The target is small ribosomal subunit protein bS20 from Staphylococcus aureus.

Target sequence: MANIKSAIKRVKTTEKAEARNISQKSAMRTAVKNAKTAVSNNADNKNELVSLAVKLVDKAAQSNLIHSNKADRIKSQLMTANK

Starting minibinder sequence: NSESSESSERRAEQVLDLLENAAEIASIAAEVVRDAIRSGSSESGVLSILRVAASLMEDPFETAERILQ

Modelled complex:
């Protein structure tokens, strides 16, 4: 009889985090979208919105919702656009 | 019907996690506002941070309400 209890335990752990993870990723994506729009429009508030988006991206990486390489890529895109 | 006791606890934990996410968004927004003030941002810039942060908290609040209905 294989490790059926271990498989069940892993599934329960994944389910526990699921609602929080979806909400955190949604917030991060929306903040990045708003920051990119502000940069594209050269809006006066672009620096402030980039700062908010960067902090939310960093938080998502700390929570293991995205890999740090992806977080770095998103931040690089925001910083390059926001010279 | 008491079998739903575990389901009620699971829903309560989900609601608390969602409220904690909203609180974290507010805390991050406060950090960004503080940094913006130090950098000389206009009132319009600060208002933009507040409006986006409020918008970001709508999803966890709406989801928490749906779980309790």
């Amino acid at each position: 009889m294989a490790n059926i209890k271990s498989a069940i335990k892993r599934v329960k752990t994944t389910e526990k985090a699921e609602a929080r993870n979806i909400s955190q990723k949604s917030a991060m994506r929306t903040a990045v979208k708003n920051a990119k729009t502000a940069v594209s429009n050269n809006a006066d508030n672009k620096n402030e919105l980039v700062s908010l988006a960067v902090k939310l991206v960093d938080k998502a990486a700390q929570s293991n919702l995205i890999h740090s390489n992806k977080a770095d890529r998103i931040k690089s895109q925001l910083m390059t656009a926001n010279k | 019907n008491s079998e739903s006791s575990e389901s009620s606890e699971r829903r309560a934990e989900q609601v608390l996690d969602l409220l904690e996410n909203a609180a974290e968004i507010a805390s991050i927004a406060a950090e960004v506002v503080r940094d913006a003030i130090r950098s000389g941002s206009s009132e319009s810039g600060v208002l933009s941070i507040l409006r986006v942060a409020a918008s970001l908290m709508e999803d966890p609040f709406e989801t928490a309400e749906r779980i309790l209905q």

All structures and effects on binding described here are computed predictions, not laboratory measurements.

The first round makes two changes to the binder, E24A in helix 1 and D59E in helix 2. E24 lies against target K59 and forms a salt bridge with it, while D59 only grazes target S23 and S26. Computed binding is essentially unchanged, and the starting design remains the parent, the best design so far on which each round builds. A24 has no lasting partner, but E59 hydrogen-bonds to target S26, and binder E6 and R10 gain salt bridges to target K12 and E15. These gains may offset the lost bridge.

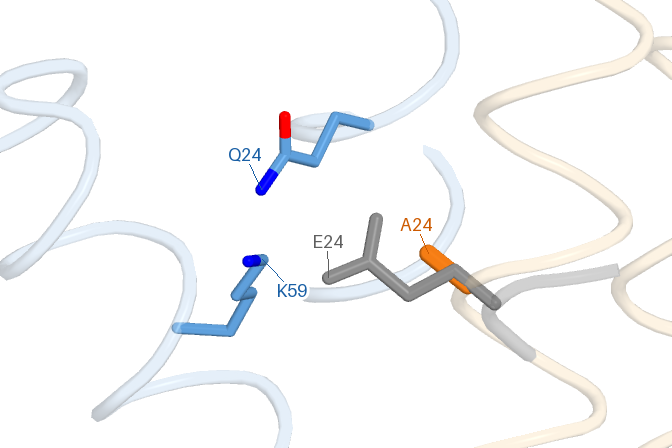
E24A beside target Q24 and K59, with the old side chain in gray, the new one in orange and target residues in blue. Here and below, any dashes link polar atoms that lie close in one sampled model; the description keeps to bonds found in a majority of the models.

The second round tests L18T in helix 1, where the leucine makes marginal contact with target A19 and S23. The variant is expected to be a weaker binder and is dropped. T18 has no consistent target contact, and farther along the helix binder D35 loses its salt bridge to target K55. Threonine is more polar than leucine and less suited to a helix, so the cost may arise within the binder's own fold.

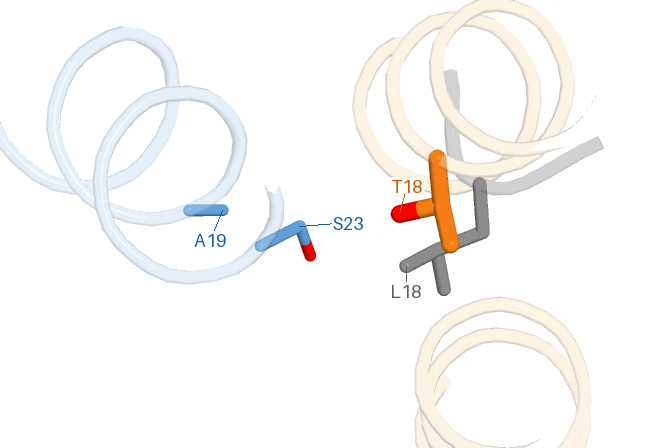
L18T with target A19 and S23.

Next, A29I in helix 1 is paired with V52M in helix 2. A29 just reaches target L52, whereas V52 rests on target L49 and L52. Computed binding goes down sharply, and the parent stands. M52 keeps both leucine contacts and extends to target N34, I29 still hardly meets the target, and binder V32 loses target S51. Extra bulk may disturb the fit around these leucines, although this round cannot say which change is responsible.

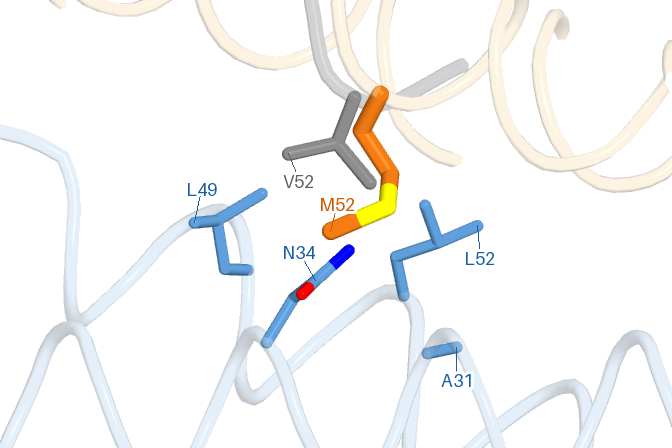
V52M among target A31, N34, L49 and L52.

L56R replaces a helix 2 leucine that sits against target A27 and T30. The change is predicted to destabilize the complex severely and is discarded. The binder can no longer be placed reliably, so no new contacts can be read. A likely explanation is that the methyl groups of alanine and threonine suit a leucine but offer nothing to compensate for burying a charge.

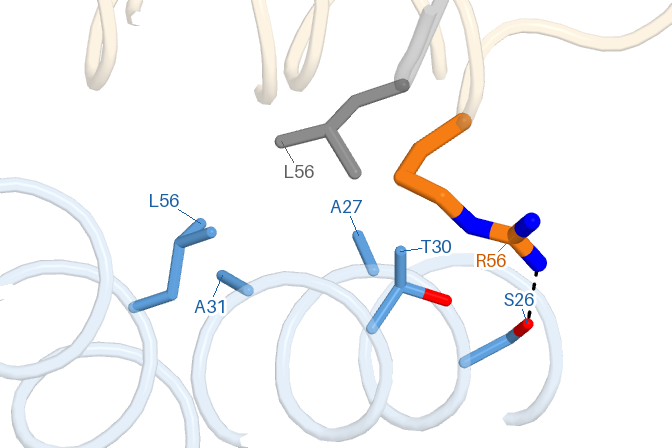
L56R with target S26, A27, T30, A31 and L56.

In the fifth round, N21I alters a helix 1 asparagine that brushes target R20, S23 and Q24. Computed binding stays about level, and the parent is retained. I21 packs against target R20 and Q24, presumably using the nonpolar stems of their side chains, but binder E31 and D35 lose contacts with target K55. The design appears to trade contact in one place for contact in another.

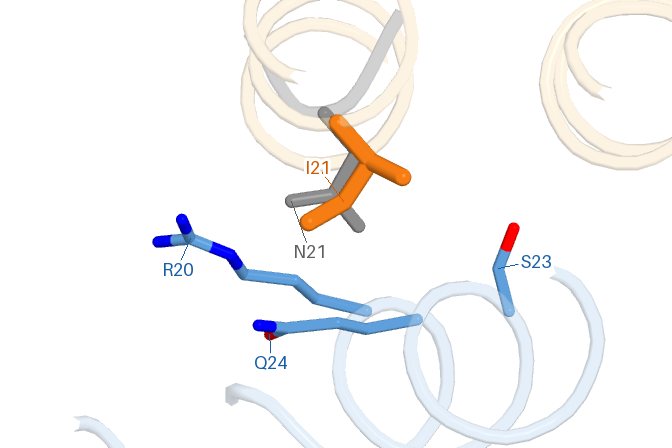
N21I facing target R20, S23 and Q24.

E24D shortens the binder glutamate that pairs with target K59 while preserving its charge. The variant is expected to bind about as well as the parent and is not adopted. D24 forms a salt bridge with target R20 instead, and binder E20 gains one with target K16. This basic surface seems to offer an acidic side chain alternative partners of similar value.

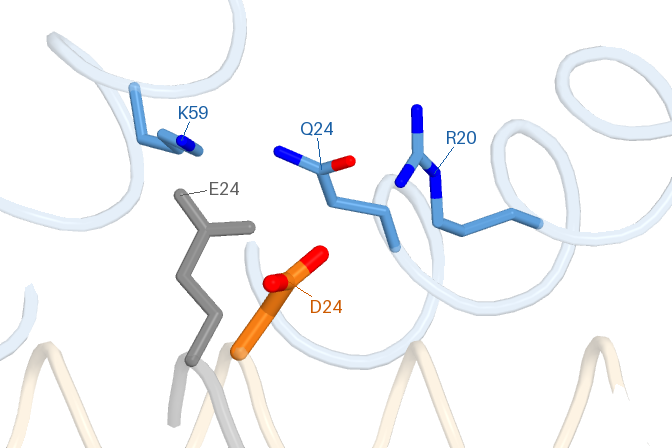
E24D with target R20, Q24 and K59.

The seventh round combines E20L and V32T, both in helix 1. E20 has no persistent target contact, while V32 fits against target S51, L52 and K55. Computed binding goes up, and the design with both changes becomes the parent. L20 also lacks a steady partner, T32 retains target S51 and L52, and binder R10 gains a salt bridge to target E15. Leucine may favor the helix, and threonine's valine-like shape with a hydroxyl may suit a partly polar site, but neither change can be credited separately.

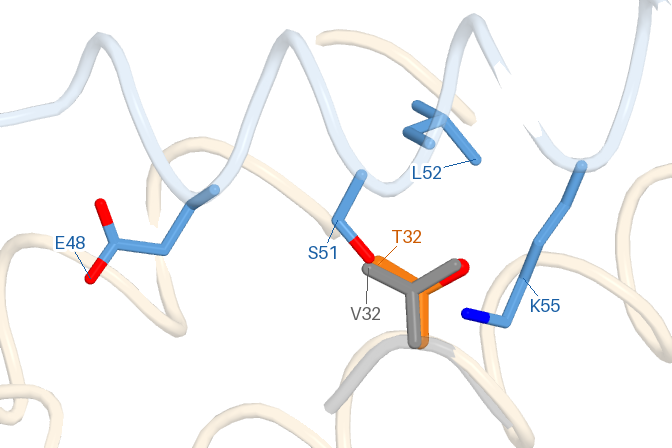
V32T among target E48, S51, L52 and K55.

A36K puts a long, positive side chain on helix 1, where alanine lightly touches target E48. It is predicted to destabilize the complex and is not kept. K36 lies against target E48 and hydrogen-bonds to target S51 without forming a salt bridge, while the distant bridge from binder R10 to target E15 disappears. The local gains do not explain the decline, though added positive charge may be unwelcome on so basic a target.

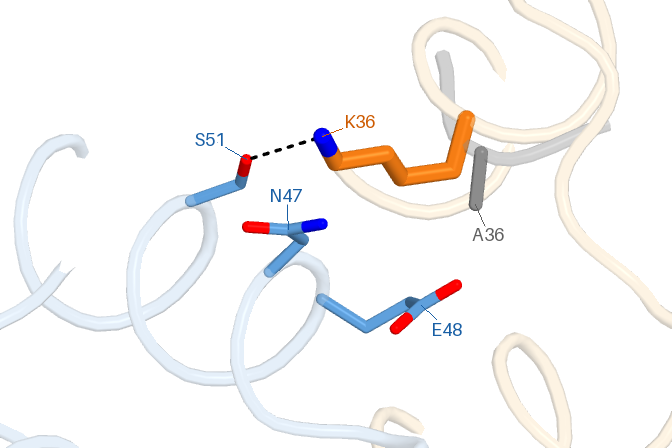
A36K near target N47, E48 and S51.

The ninth round introduces two aromatic residues, N21Y and L56W. In the parent, N21 hydrogen-bonds to target S23 and touches target Q24, and binder L56 covers target A27 and T30. The result is expected to be a much weaker binder, and both changes are dropped. Y21 spreads over target R20, S23 and Q24, while W56 leaves T30 and meets target A27, A31, L52 and L56. Salt bridges to target E15 and K59 are lost. The rings may force the binder to sit differently, but their separate effects are unresolved.

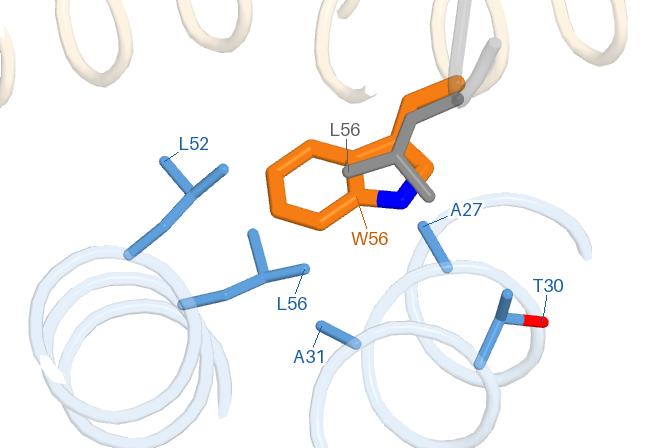
Binder change L56W with target A27, T30, A31, L52 and L56.

T32Y enlarges the binder threonine that nestles against target S51 and L52. Computed binding goes down steeply, so T32 stays. The prediction yields no trustworthy arrangement of the two proteins. Their helices probably approach too closely here to admit a tyrosine ring.

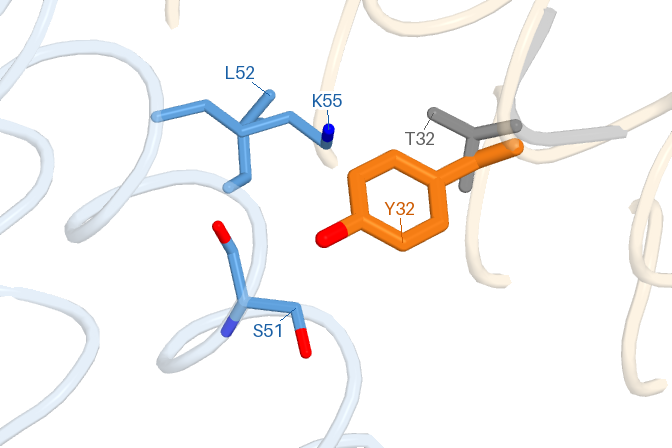
T32Y with target S51, L52 and K55, the old binder overlaid on the new pose.

The eleventh round makes D17E, lengthening a helix 1 aspartate that contacts target K16 and R20. This is predicted to stabilize the complex, and E17 joins L20 and T32 in the new parent. The glutamate touches the same target residues, so the contacts alone do not explain the gain. Its extra methylene may bring the charge more comfortably toward these basic side chains, and glutamate also generally favors a helix more than aspartate does.

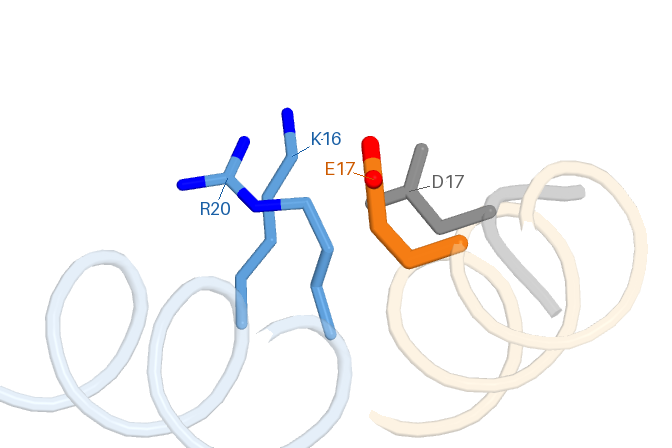
D17E beside target K16 and R20.

T32W places tryptophan at the binder threonine, which in this parent touches target S51, L52 and K55. The variant is expected to be a far weaker binder and is set aside. As with tyrosine, no dependable binding geometry emerges. The agreement between these two single changes supports the inference that position 32 has little spare room.

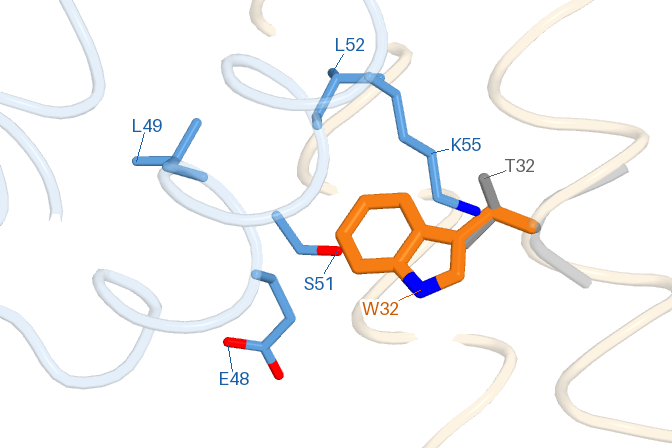
T32W with target E48, L49, S51, L52 and K55, the old binder superimposed on the new pose.

A29I is now tested alone, at the binder alanine that skims target L52. Computed binding goes down by a wide margin, and alanine is retained. I29 engages that leucine no more closely, while binder E17 loses target K16 and R20, and binder R10 leaves target E15 to lie near the like charge of target K12. The branched side chain may disturb the packing of the binder's helices and so shift distant contacts. A29I could therefore account for the loss seen when it accompanies V52M, whose own effect remains unknown.

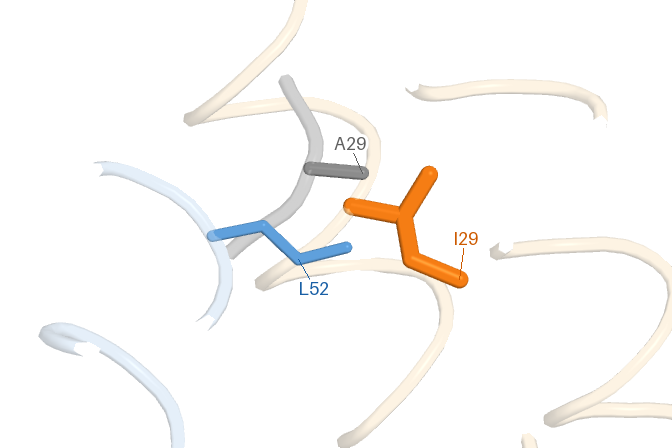
A29I next to target L52.

The fourteenth round applies E24D to the current parent, in which E24 still bridges to target K59. The predicted stability of the complex hardly moves, and the parent is unchanged. D24 again switches to target R20, while the bridge from binder R10 to target E15 is lost. Together with the earlier aspartate and alanine variants, this suggests that the K59 bridge is dispensable.

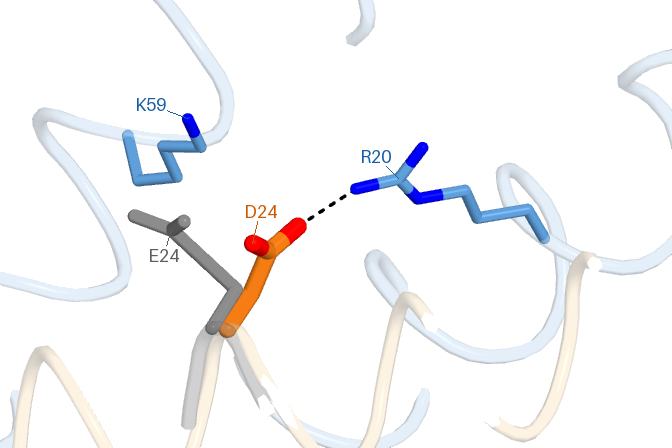
E24D with target R20 and K59.

E6V and L56V follow as a pair. Binder E6, early in helix 1, has no regular partner in this parent, and binder L56 rests on target A27 and T30. The pair is predicted to destabilize the complex and is not carried forward. V6 stays unengaged and V56 keeps the leucine's partners, but binder E17 loses its packing against target R20. Valine may cover the A27 and T30 patch less fully, or weaken either helix, and the round does not distinguish these possibilities.

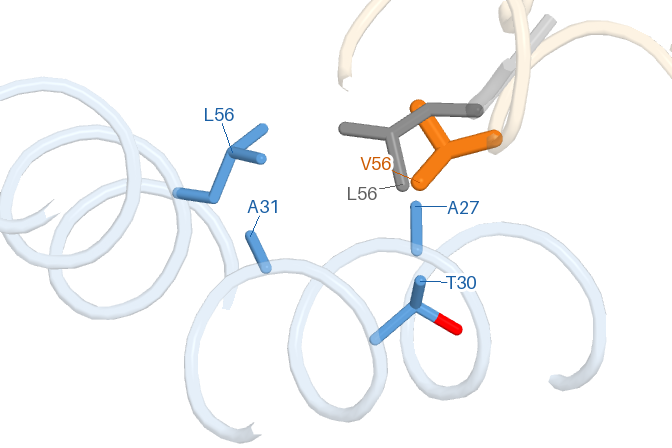
Binder change L56V with target A27, T30, A31 and L56.

The sixteenth round changes helix 2 twice, with I49N and A53W. I49 leans on target E48, and A53 has only glancing contact with target L52. Computed binding goes down greatly, and neither change is kept. The binder's position becomes too uncertain to assign contacts. Asparagine may remove useful nonpolar surface, tryptophan may crowd the target leucine, or both may contribute.

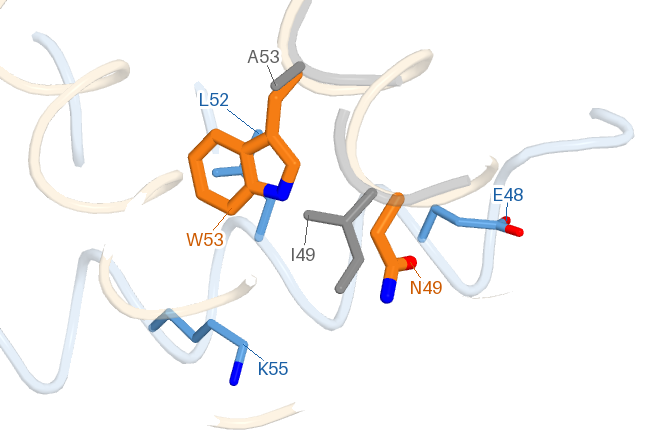
I49N and A53W with target E48, L52 and K55, the old binder overlaid on the new pose.

P60D replaces a helix 2 proline that scarcely reaches target S23. The variant is expected to be a stronger binder and becomes the parent. D60 forms a hydrogen bond to that serine, although binder E17 loses its packing against target K16. The carboxylate gives the serine hydroxyl an acceptor that proline's side chain lacks, which plausibly explains the gain. Removing a proline may also ease strain in the helix.

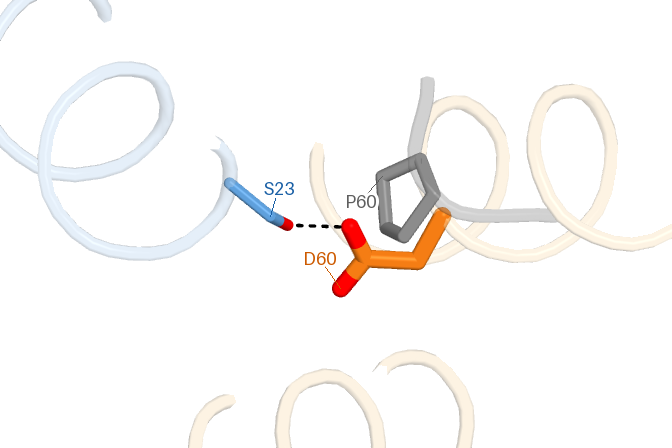
P60D opposite target S23.

The eighteenth round joins T32I to S41H, which lies in the binder's connecting loop. T32 contacts target S51, L52 and K55, and S41 both touches and hydrogen-bonds to target E48. Together the changes are predicted to destabilize the complex strongly, and the parent stands. I32 keeps the threonine's partners and adds target E48, but H41 has no stable hold on the target, and binder I28 loses target L56. Loss of the loop hydrogen bond and crowding at position 32 are both plausible causes, and neither is isolated.

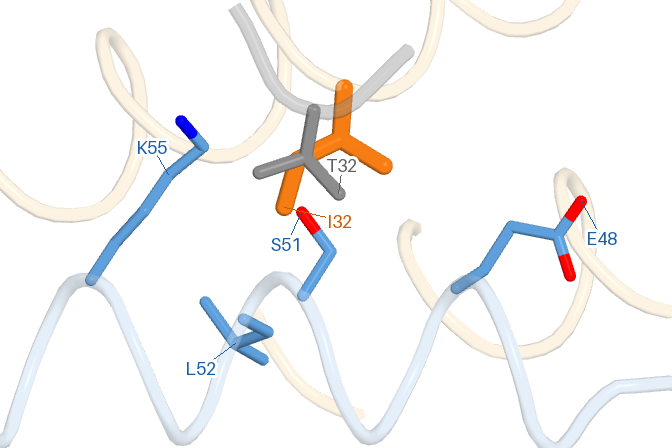
T32I among target E48, S51, L52 and K55.

R10Y and D35W replace charged residues toward opposite ends of helix 1, which form salt bridges with target E15 and K55 respectively. Computed binding is about the same, so the changes are not adopted. Y10 packs along target K12, T13 and K16, and hydrogen-bonds to E15 and to the backbone of K12 and K16. W35 lies over target N47, E48 and S51. These positions appear to have room for rings, with the new contacts perhaps only repaying the loss of the salt bridges.

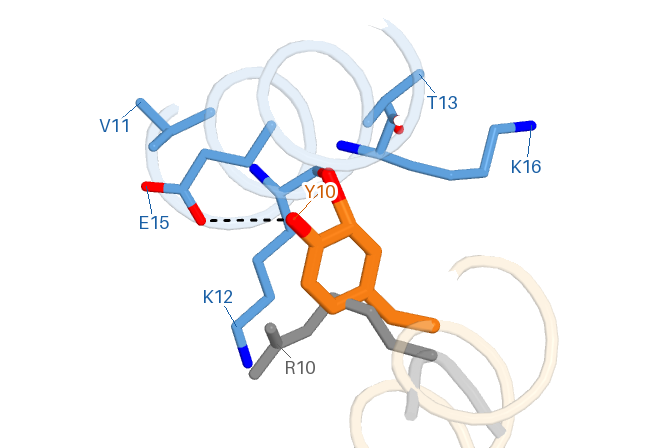
R10Y with target V11, K12, T13, E15 and K16.

The best design overall is the parent established in the seventeenth round, carrying D17E, E20L, V32T and P60D. It is expected to be a much stronger binder than the starting design, and its interface is predicted with confidence.

Final sequence: NSESSESSERRAEQVLELLLNAAEIASIAAETVRDAIRSGSSESGVLSILRVAASLMEDDFETAERILQ

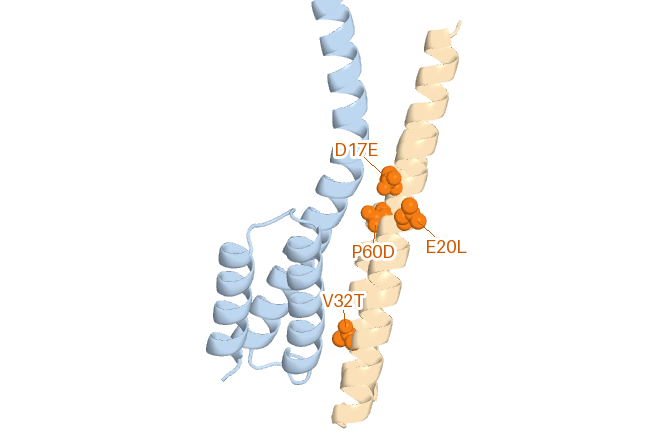
The whole final complex, with the target in pale blue, the binder in pale orange and side chains that differ from the start as orange spheres.

The predictions favor a binder that meets this target's nonpolar surface with closely fitting side chains of modest size. Binder I28 lies against target K55, L56 and K59, binder I49 against target E48, and binder V52 against target L49 and L52. Binder position 32 suits a compact residue such as threonine beside target S51 and L52, position 29 favors alanine over isoleucine, and leucine is the best supported choice at position 56, over target A27 and T30.

Around this core, the predictions favor polar residues matched to their neighbors, most clearly glutamate at binder position 17 near target R20 and aspartate at 60 beside target S23. In the final model, binder E6, E13, E17, E24 and D35 pair with target K12, K16, R20, K59 and K55 respectively, and binder R10 with target E15. Binder N21, S41 and S48 hydrogen-bond to target S23, E48 and N45. Some of these contacts appear exchangeable, since variants at binder positions 10, 21, 24 and 35 can leave computed binding level.

The clearest things to avoid in the binder are aromatic rings at 32, isoleucine at 29 and arginine at 56, followed by threonine at 18 and lysine at 36. Evidence from paired changes also counsels caution in resizing L56, replacing S41, or combining a polar residue at 49 with a bulky one at 53. Enlarging a side chain often adds contacts without raising computed binding, and the predictions instead favor preserving the fit of the core while refining the polar contacts around it.